Mutating a minibinder against an Acidobacteriota ABC transporter protein

The target is an ABC transporter ATP-binding/permease protein from Acidobacteriota, or possibly one domain of it.

Target sequence: MWILRTVQGHEPALTFRLMPGTIKTLGRAVRADFIVDAAMVSRLHCRLTAQPTGQLEIEDLQSTNGTYVNGRRVHKATLLPGDTLRVGRVDLVLVHAPLNQVETTLEAGS

Starting binder sequence: NPSDEEELAMLREAERNLIEAGEKILADPNPSREKIEDWLEQAEDLFKEAAKFGIYPREVIRLYRRIRRLV

Computed backbone of the complex, before any changes:
Amino acid sequence: MWILRTVQGHEPALTFRLMPGTIKTLGRAVRADFIVDAAMVSRLHCRLTAQPTGQLEIEDLQSTNGTYVNGRRVHKATLLPGDTLRVGRVDLVLVHAPLNQVETTLEAGS
Amino acid sequence: NPSDEEELAMLREAERNLIEAGEKILADPNPSREKIEDWLEQAEDLFKEAAKFGIYPREVIRLYRRIRRLV
């Protein structure tokens, strides 16, 4: 399972969970799967694909301000644990939690 | 001050992105309404941020006036 969490001390405080074998959109619009209601974020900004095998990919959806991974603008990239995703002015850190250990992590997660 | 320099750099980068994206909208013979409205919204965000630094993003303002007419 993938977790995207706002960098500690940053706003807005967000946590998103992405199960293996799922595809999620991230953006400012209420129709996005992961809603980031912040300045400089496009309505449908990027798409996250969690492969059943555990690999996580990101694709920019022609956002106005771009999608950044570890400070670099990307069109498409594979994400690793500890990577920082930036959309607009919001930074999200990637965490990968094994499913068999997820119960305690999910209850303690913010 | 260093935090102001970082914010100015992010503002200038957003300005460049908006210029590029706005020029693509005007060059597209059939731009989607959703892209147009998203661009206008992001430009308005830029205007609010630029005002905090006393900056006039002249080219984005020019593009904004043209692109607004498409809706």
């Amino acid at each position: 399972m993938w977790i995207l969490r706002t960098v500690q001390g940053h706003e807005p405080a967000l946590t998103f969970r992405l199960m293996p074998g799922t595809i999620k959109t991230l953006g400012r619009a209420v129709r996005a799967d992961f809603i980031v209601d912040a300045a400089m974020v496009s309505r449908l900004h990027c798409r996250l694909t969690a492969q059943p095998t555990g690999q996580l990919e990101i694709e920019d959806l022609q956002s106005t301000n771009g999608t950044y991974v570890n400070g670099r603008r990307v069109h498409k990239a594979t994400l690793l644990p500890g990577d920082t995703l930036r959309v607009g002015r919001v930074d999200l850190v990637l965490v990968h939690a094994p499913l068999n250990q997820v119960e305690t992590t999910l209850e303690a997660g913010s | 001050n260093p935090s102001d320099e970082e914010e100015l750099a992010m503002l200038r980068e957003a300005e460049r992105n908006l210029i590029e994206a706005g020029e693509k909208i005007l060059a597209d013979p059939n731009p989607s309404r959703e892209k147009i409205e998203d661009w206008l919204e992001q430009a308005e965000d830029l205007f609010k941020e630029a005002a905090k630094f006393g900056i006039y993003p002249r080219e984005v303002i020019r593009l904004y006036r043209r692109i607004r007419r498409l809706v």

All structures here are computed rather than measured, so read every effect on binding as a prediction.

1. Q: With E41D, does the binder become less sticky toward the target? A: No, it is predicted to be about as sticky as the starting sequence, which remains the working design. The binder's E41, on helix 2, forms a salt bridge with target R43. Aspartate is one methylene shorter but keeps both the charge and the bridge, so the extra reach seems unnecessary.

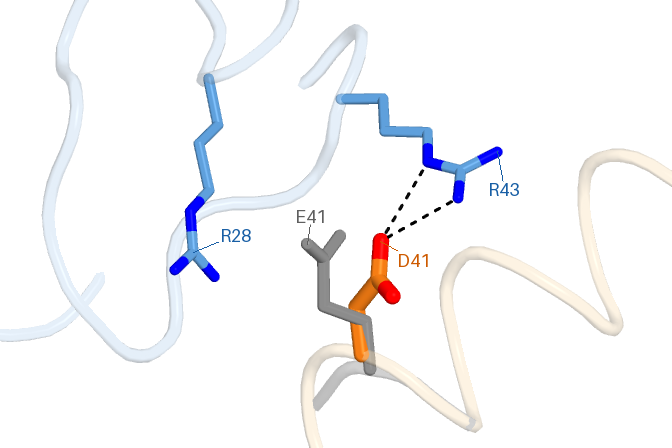
E41D beside target R28 and R43, with the old side chain in gray, the new one in orange and target residues in blue. Here and below, any dashes link polar atoms that lie close in one sampled model; the text goes by what most predictions agree on, which may be fewer bonds.

2. Q: What happens to binding when the binder carries D38L? A: Predicted binding deteriorates. D38, on helix 2, lies against target S42 and hydrogen-bonds to S42, T64 and the backbone of R43. Leucine's side chain can make none of these bonds, which probably explains the loss, although the variant cannot be placed reliably on the target.

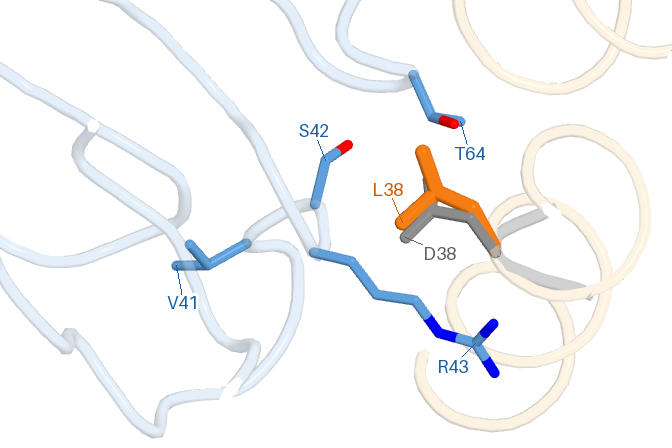
D38L laid onto the working design's pose, with target V41, S42, R43 and T64.

3. Q: Should E41M be considered a downgrade from the working design? A: No, it is computed to be essentially a lateral move, and E41 stays. Methionine gives up the salt bridge to target R43 and rests against target R28 and R43, while binder E49 gains packing against target R89. The new packing may offset the lost charge pair.

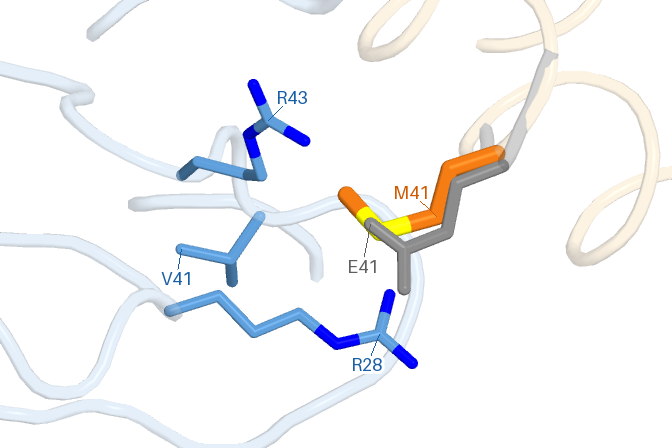
E41M with target R28, V41 and R43.

4. Q: What is the likely effect of A14L/N17D/E37D? A: A loss in predicted binding. On helix 1, A14 touches target M40, and N17 hydrogen-bonds to target R73 and the backbone of N65. On helix 2, E37 pairs with target R43. The variant has no dependable bound model. Leucine might crowd M40, and the aspartates remove a hydrogen-bond donor at 17 and shorten the reach at 37, but no single mutation can be blamed.

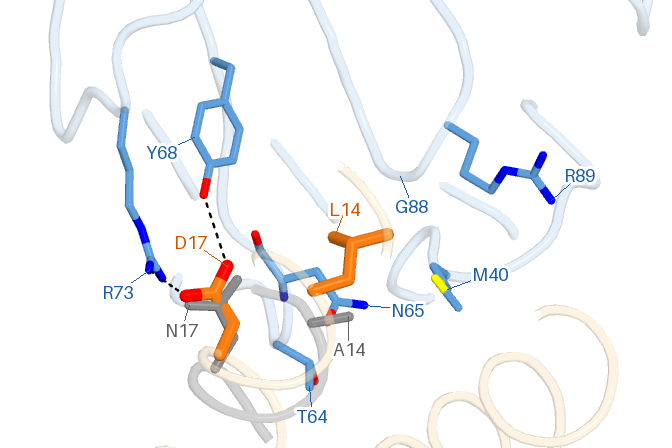
N17D and A14L near target M40, N65, Y68 and R73.

5. Q: Would K35Y/D38Q/D45I compromise the binder's hold on the target? A: Yes, the hold is expected to weaken. All three sit on helix 2. K35 hydrogen-bonds to target Q62, D38 bonds to target S42, R43 and T64, and D45 pairs with target R28 while bonding to the backbone of M40. Removing two carboxylates from this polar network is a plausible cause, though the variant's own contacts are too uncertain to read.

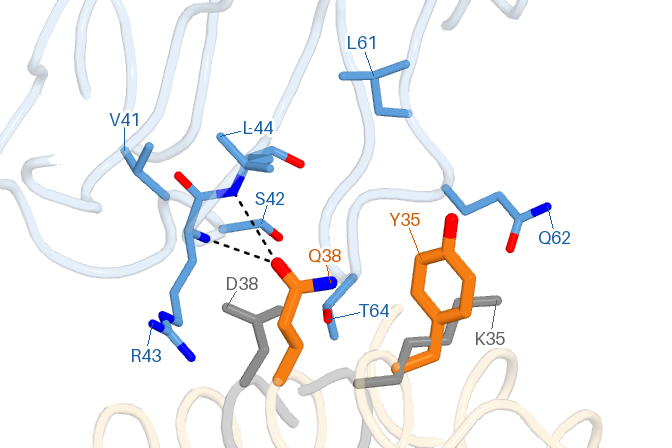
D38Q and K35Y near target S42, R43, L61, Q62 and T64.

6. Q: Does D38A make the binder less sticky toward the target? A: Yes, less sticky, according to the prediction. No trustworthy bound arrangement emerges, but alanine cannot supply D38's hydrogen bonds to target S42, R43 and T64. Since small alanine and bulky leucine both lose, missing polar bonds explain the results better than crowding does.

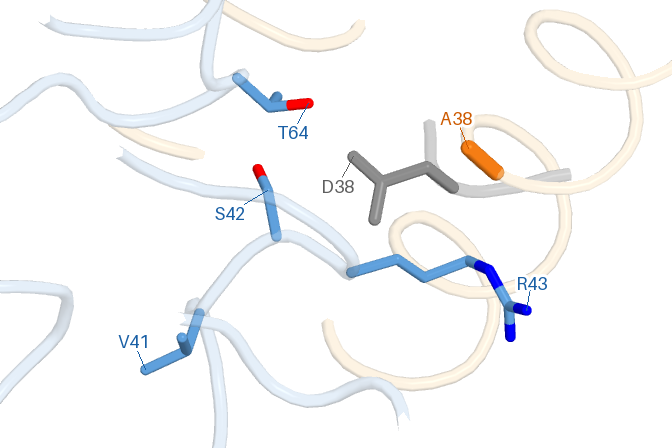
D38A with target V41, S42, R43 and T64.

7. Q: How does binding respond when the binder carries L46I? A: Modelled binding stays about level, and L46 is retained. This helix 2 leucine leans on target M40, whereas isoleucine, which branches nearer the backbone, makes no lasting contact with the target. That particular contact appears to contribute little.

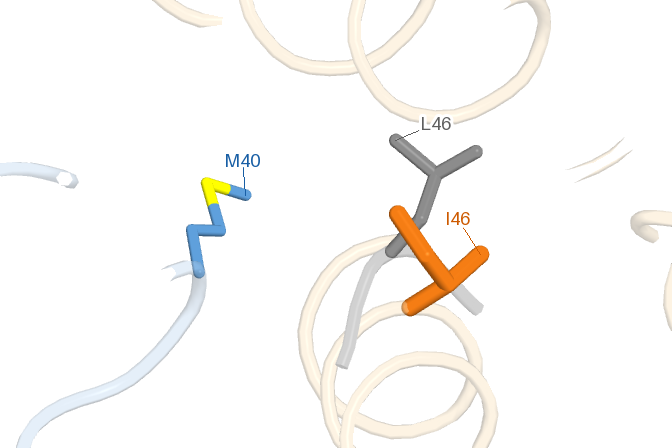
L46I beside target M40.

8. Q: Is K35R a downgrade from the working design? A: No, the prediction is a sideways step, and K35 stays. The lysine lies along target Q62 and hydrogen-bonds to it. Arginine is also long, positive and able to donate hydrogen bonds, but the variant's placement is uncertain, so contacts cannot explain the tie.

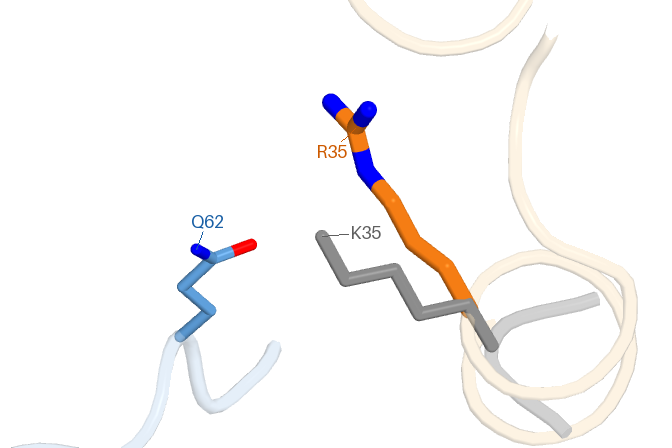
K35R beside target Q62.

9. Q: What effect is E13Y/N17T/K35H likely to have? A: Binding is predicted to fall. The original residues all make hydrogen bonds: E13, on helix 1, to target Y68, N17 to target N65 and R73, and K35 to target Q62. The replacements have polar groups too, but their different shapes may put those groups out of position. Without a reliable model of the complex, the cause remains open.

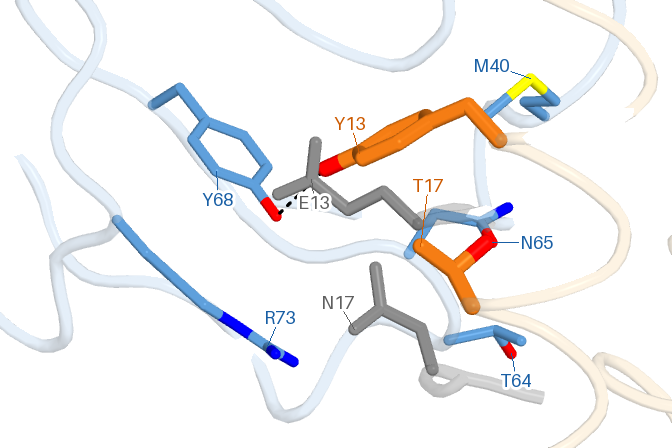
N17T and E13Y near target N65, Y68 and R73.

10. Q: Is D38G/E41D/E49R likely to compromise the binder's hold? A: Yes, the computed hold weakens, and how the variant would sit is unclear. Glycine removes D38's hydrogen-bonding side chain and tends to destabilize helices. E49R turns a salt bridge between helix 2 and target R89 into a potential repulsion. E41D is neutral alone, so suspicion falls on the other two mutations.

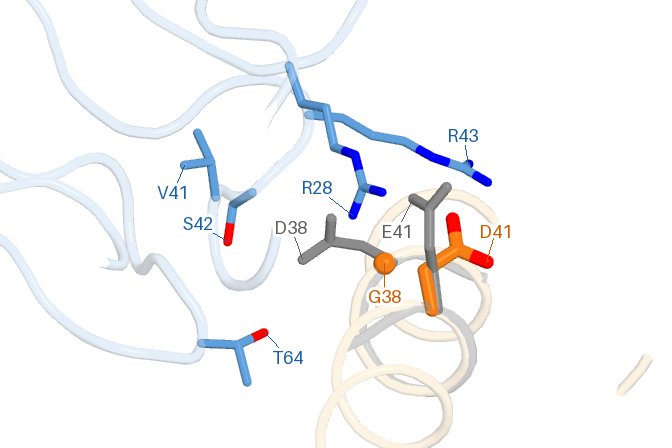
D38G and E41D laid onto the working design's pose, near target R28, S42, R43 and T64.

11. Q: With N17E, is the binder less sticky toward the target? A: Yes, it is modelled as less sticky. N17 fits against target N65 and bonds to its backbone as well as to target R73. Glutamate could in principle pair with R73, but it is longer and cannot donate a hydrogen bond. The variant yields no credible bound structure, so a preference for the short neutral amide is an inference, consistent with the variants containing N17D and N17T.

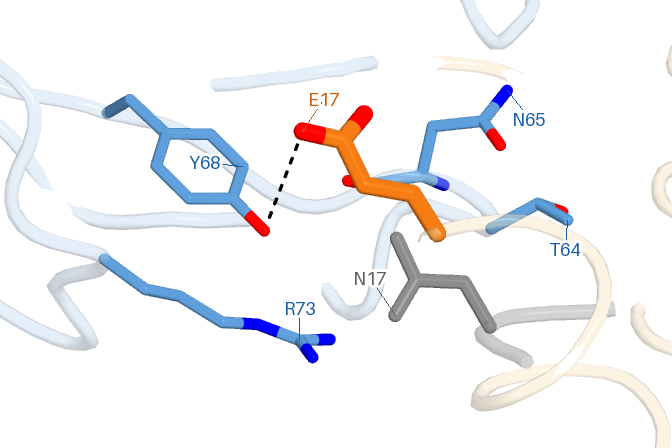
N17E with target T64, N65, Y68 and R73.

12. Q: What happens to binding with E7R? A: It is expected to stay level, and the starting sequence is still the working design. E7, on helix 1, forms a salt bridge with target R89, and arginine instead puts a positive charge close to R89. The contacts do not explain why this is tolerated. Perhaps the pair is exposed enough for water to screen the charges.

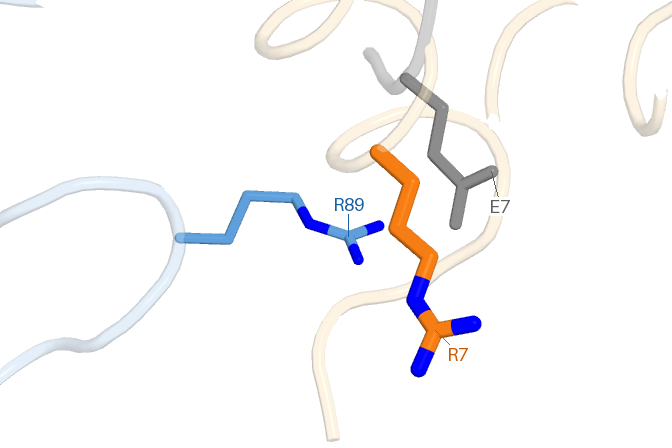
E7R beside target R89.

13. Q: Should Q42I count as a downgrade? A: No, it is a large predicted upgrade and becomes the working design. The binder's Q42, on helix 2, touches target M40 and T64 and hydrogen-bonds to target N65 and the backbones of M40 and V41. Isoleucine gives up those bonds and nestles against target M40, S42 and T64, while binder N17 gains a hydrogen bond to N65. A branched nonpolar side chain probably fits this spot better and avoids the cost of stripping water from an amide, a cost that hydrogen bonds do not always repay.

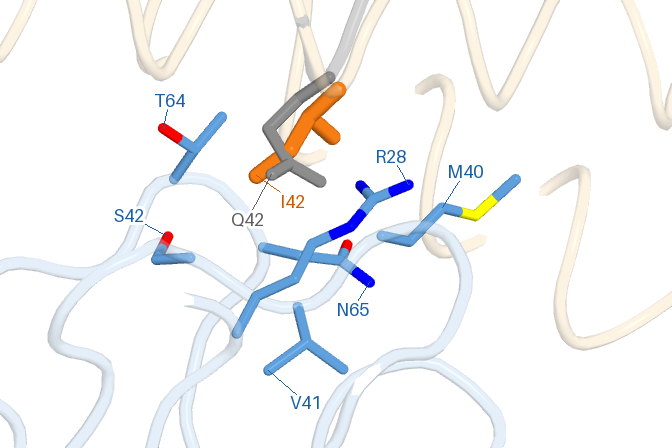
Q42I among target M40, V41, S42, T64 and N65.

14. Q: What is the likely effect of adding M10F/A14V/D38N? A: A computed loss in binding, so the working design keeps only Q42I. On helix 1, F10 extends M10's contact with target R89 to M40 and G88, and V14 reaches target N65 as well as M40. N38 keeps the hydrogen bonds to target S42, R43 and T64 but lacks aspartate's charge, which may matter beside R43. Elsewhere, binder N17 loses a hydrogen bond to target Y68, and binder E20 loses a salt bridge to target R73. This variant alone cannot separate the three mutations.

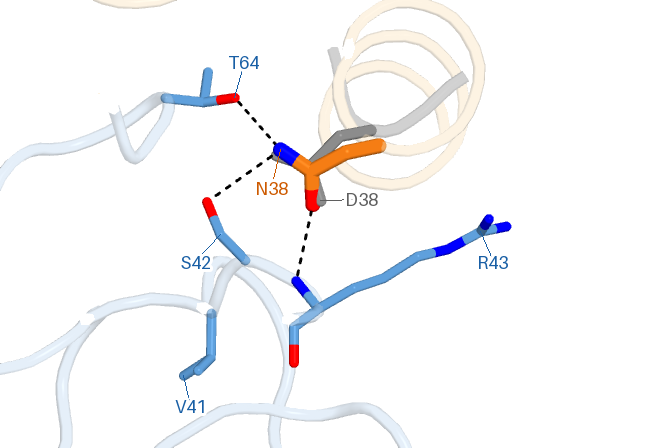
D38N with target V41, S42, R43 and T64.

15. Q: Would E34D loosen the binder's hold on the target? A: Unlikely; the predicted hold is about the same, and E34 stays. This helix 2 glutamate forms a salt bridge with target R31, while the shorter aspartate only grazes target R31 and R43. The bridge seems dispensable.

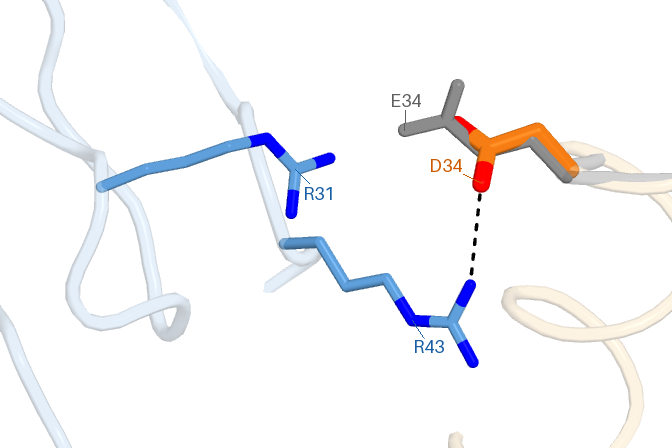
E34D with target R31 and R43.

16. Q: Does the binder become less sticky with L18T? A: Yes, it is predicted to be far less sticky. L18, on helix 1, contacts target T64, and so does threonine. However, binder N17 loses its hydrogen bond to target N65, and binder W39 no longer rests on T64. A smaller, polar residue here may unsettle the packing that positions these other side chains.

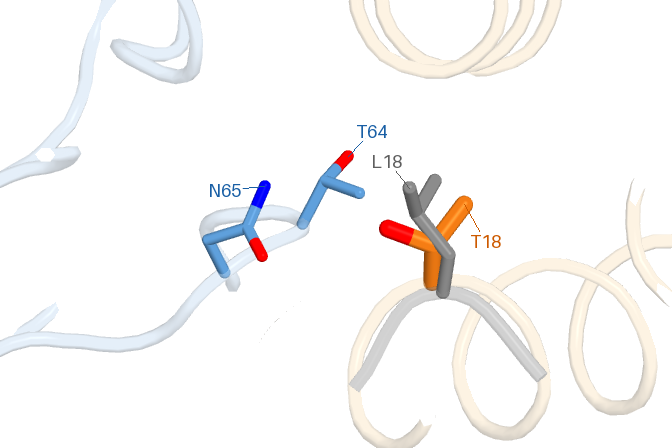
L18T with target T64 and N65.

17. Q: What happens to binding when the binder carries M10F/A14V/L18V? A: Predicted binding improves, and all three mutations join Q42I in the working design. F10 spreads over target M40, G88 and R89, where methionine meets only R89. V14 adds target N65 to the contact with M40, and V18 merely brushes target T64, which leucine packs against. The broader nonpolar coverage at 10 and 14 is a plausible source of the gain, though no mutation is isolated. Variant 14 shares that pair, which suggests D38N is its liability, but it also differs at 18. Valine resembles threonine in shape, hinting that L18T suffers from polarity more than size.

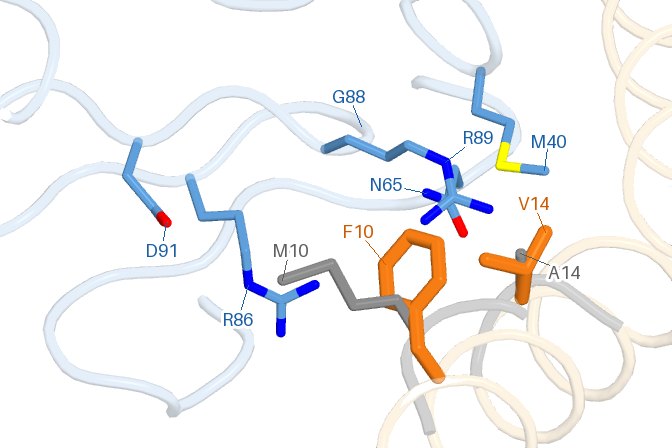
M10F and A14V near target M40, N65, G88 and R89.

The best design overall is M10F/A14V/L18V/Q42I, which is predicted to bind far better than the starting binder and has a confidently modelled interface.

Final sequence: NPSDEEELAFLREVERNVIEAGEKILADPNPSREKIEDWLEIAEDLFKEAAKFGIYPREVIRLYRRIRRLV

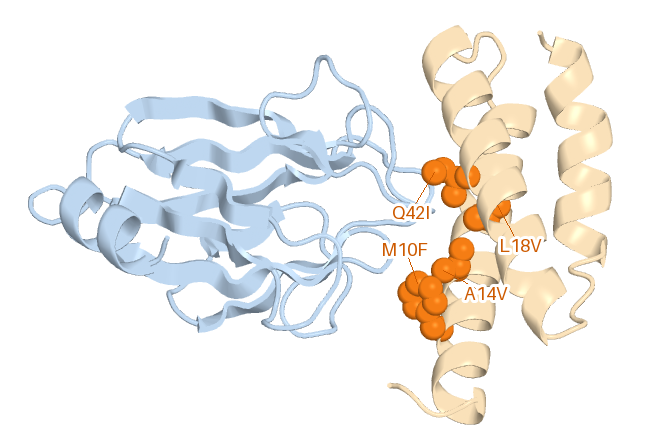
The whole final complex, with the target in pale blue, the binder in pale orange and the side chains of M10F/A14V/L18V/Q42I as orange spheres.

The predictions favor a binder that covers the target's loops around M40 and T64 with nonpolar side chains. Isoleucine at binder position 42 is the clearest single gain. Phenylalanine at 10 with valines at 14 and 18 is favored as a set, and position 18 appears to need a nonpolar residue.

Alongside that packing, the predictions favor two short polar residues on the binder: D38, bonding to target S42, T64 and the R43 backbone, and N17, bonding to target N65, Y68 and R73. Every variant that replaces either one fares worse. Acidic binder residues face the target's R28, R31, R43 and R89, but the single mutations tried at 7, 34 and 41 change little, as do those at 35 and 46. Binder E13, E37, D45 and E49 change only within losing combinations, so their individual worth is unknown. The changes to avoid, on these predictions, are replacing D38 or N17 and putting a polar residue such as threonine at 18.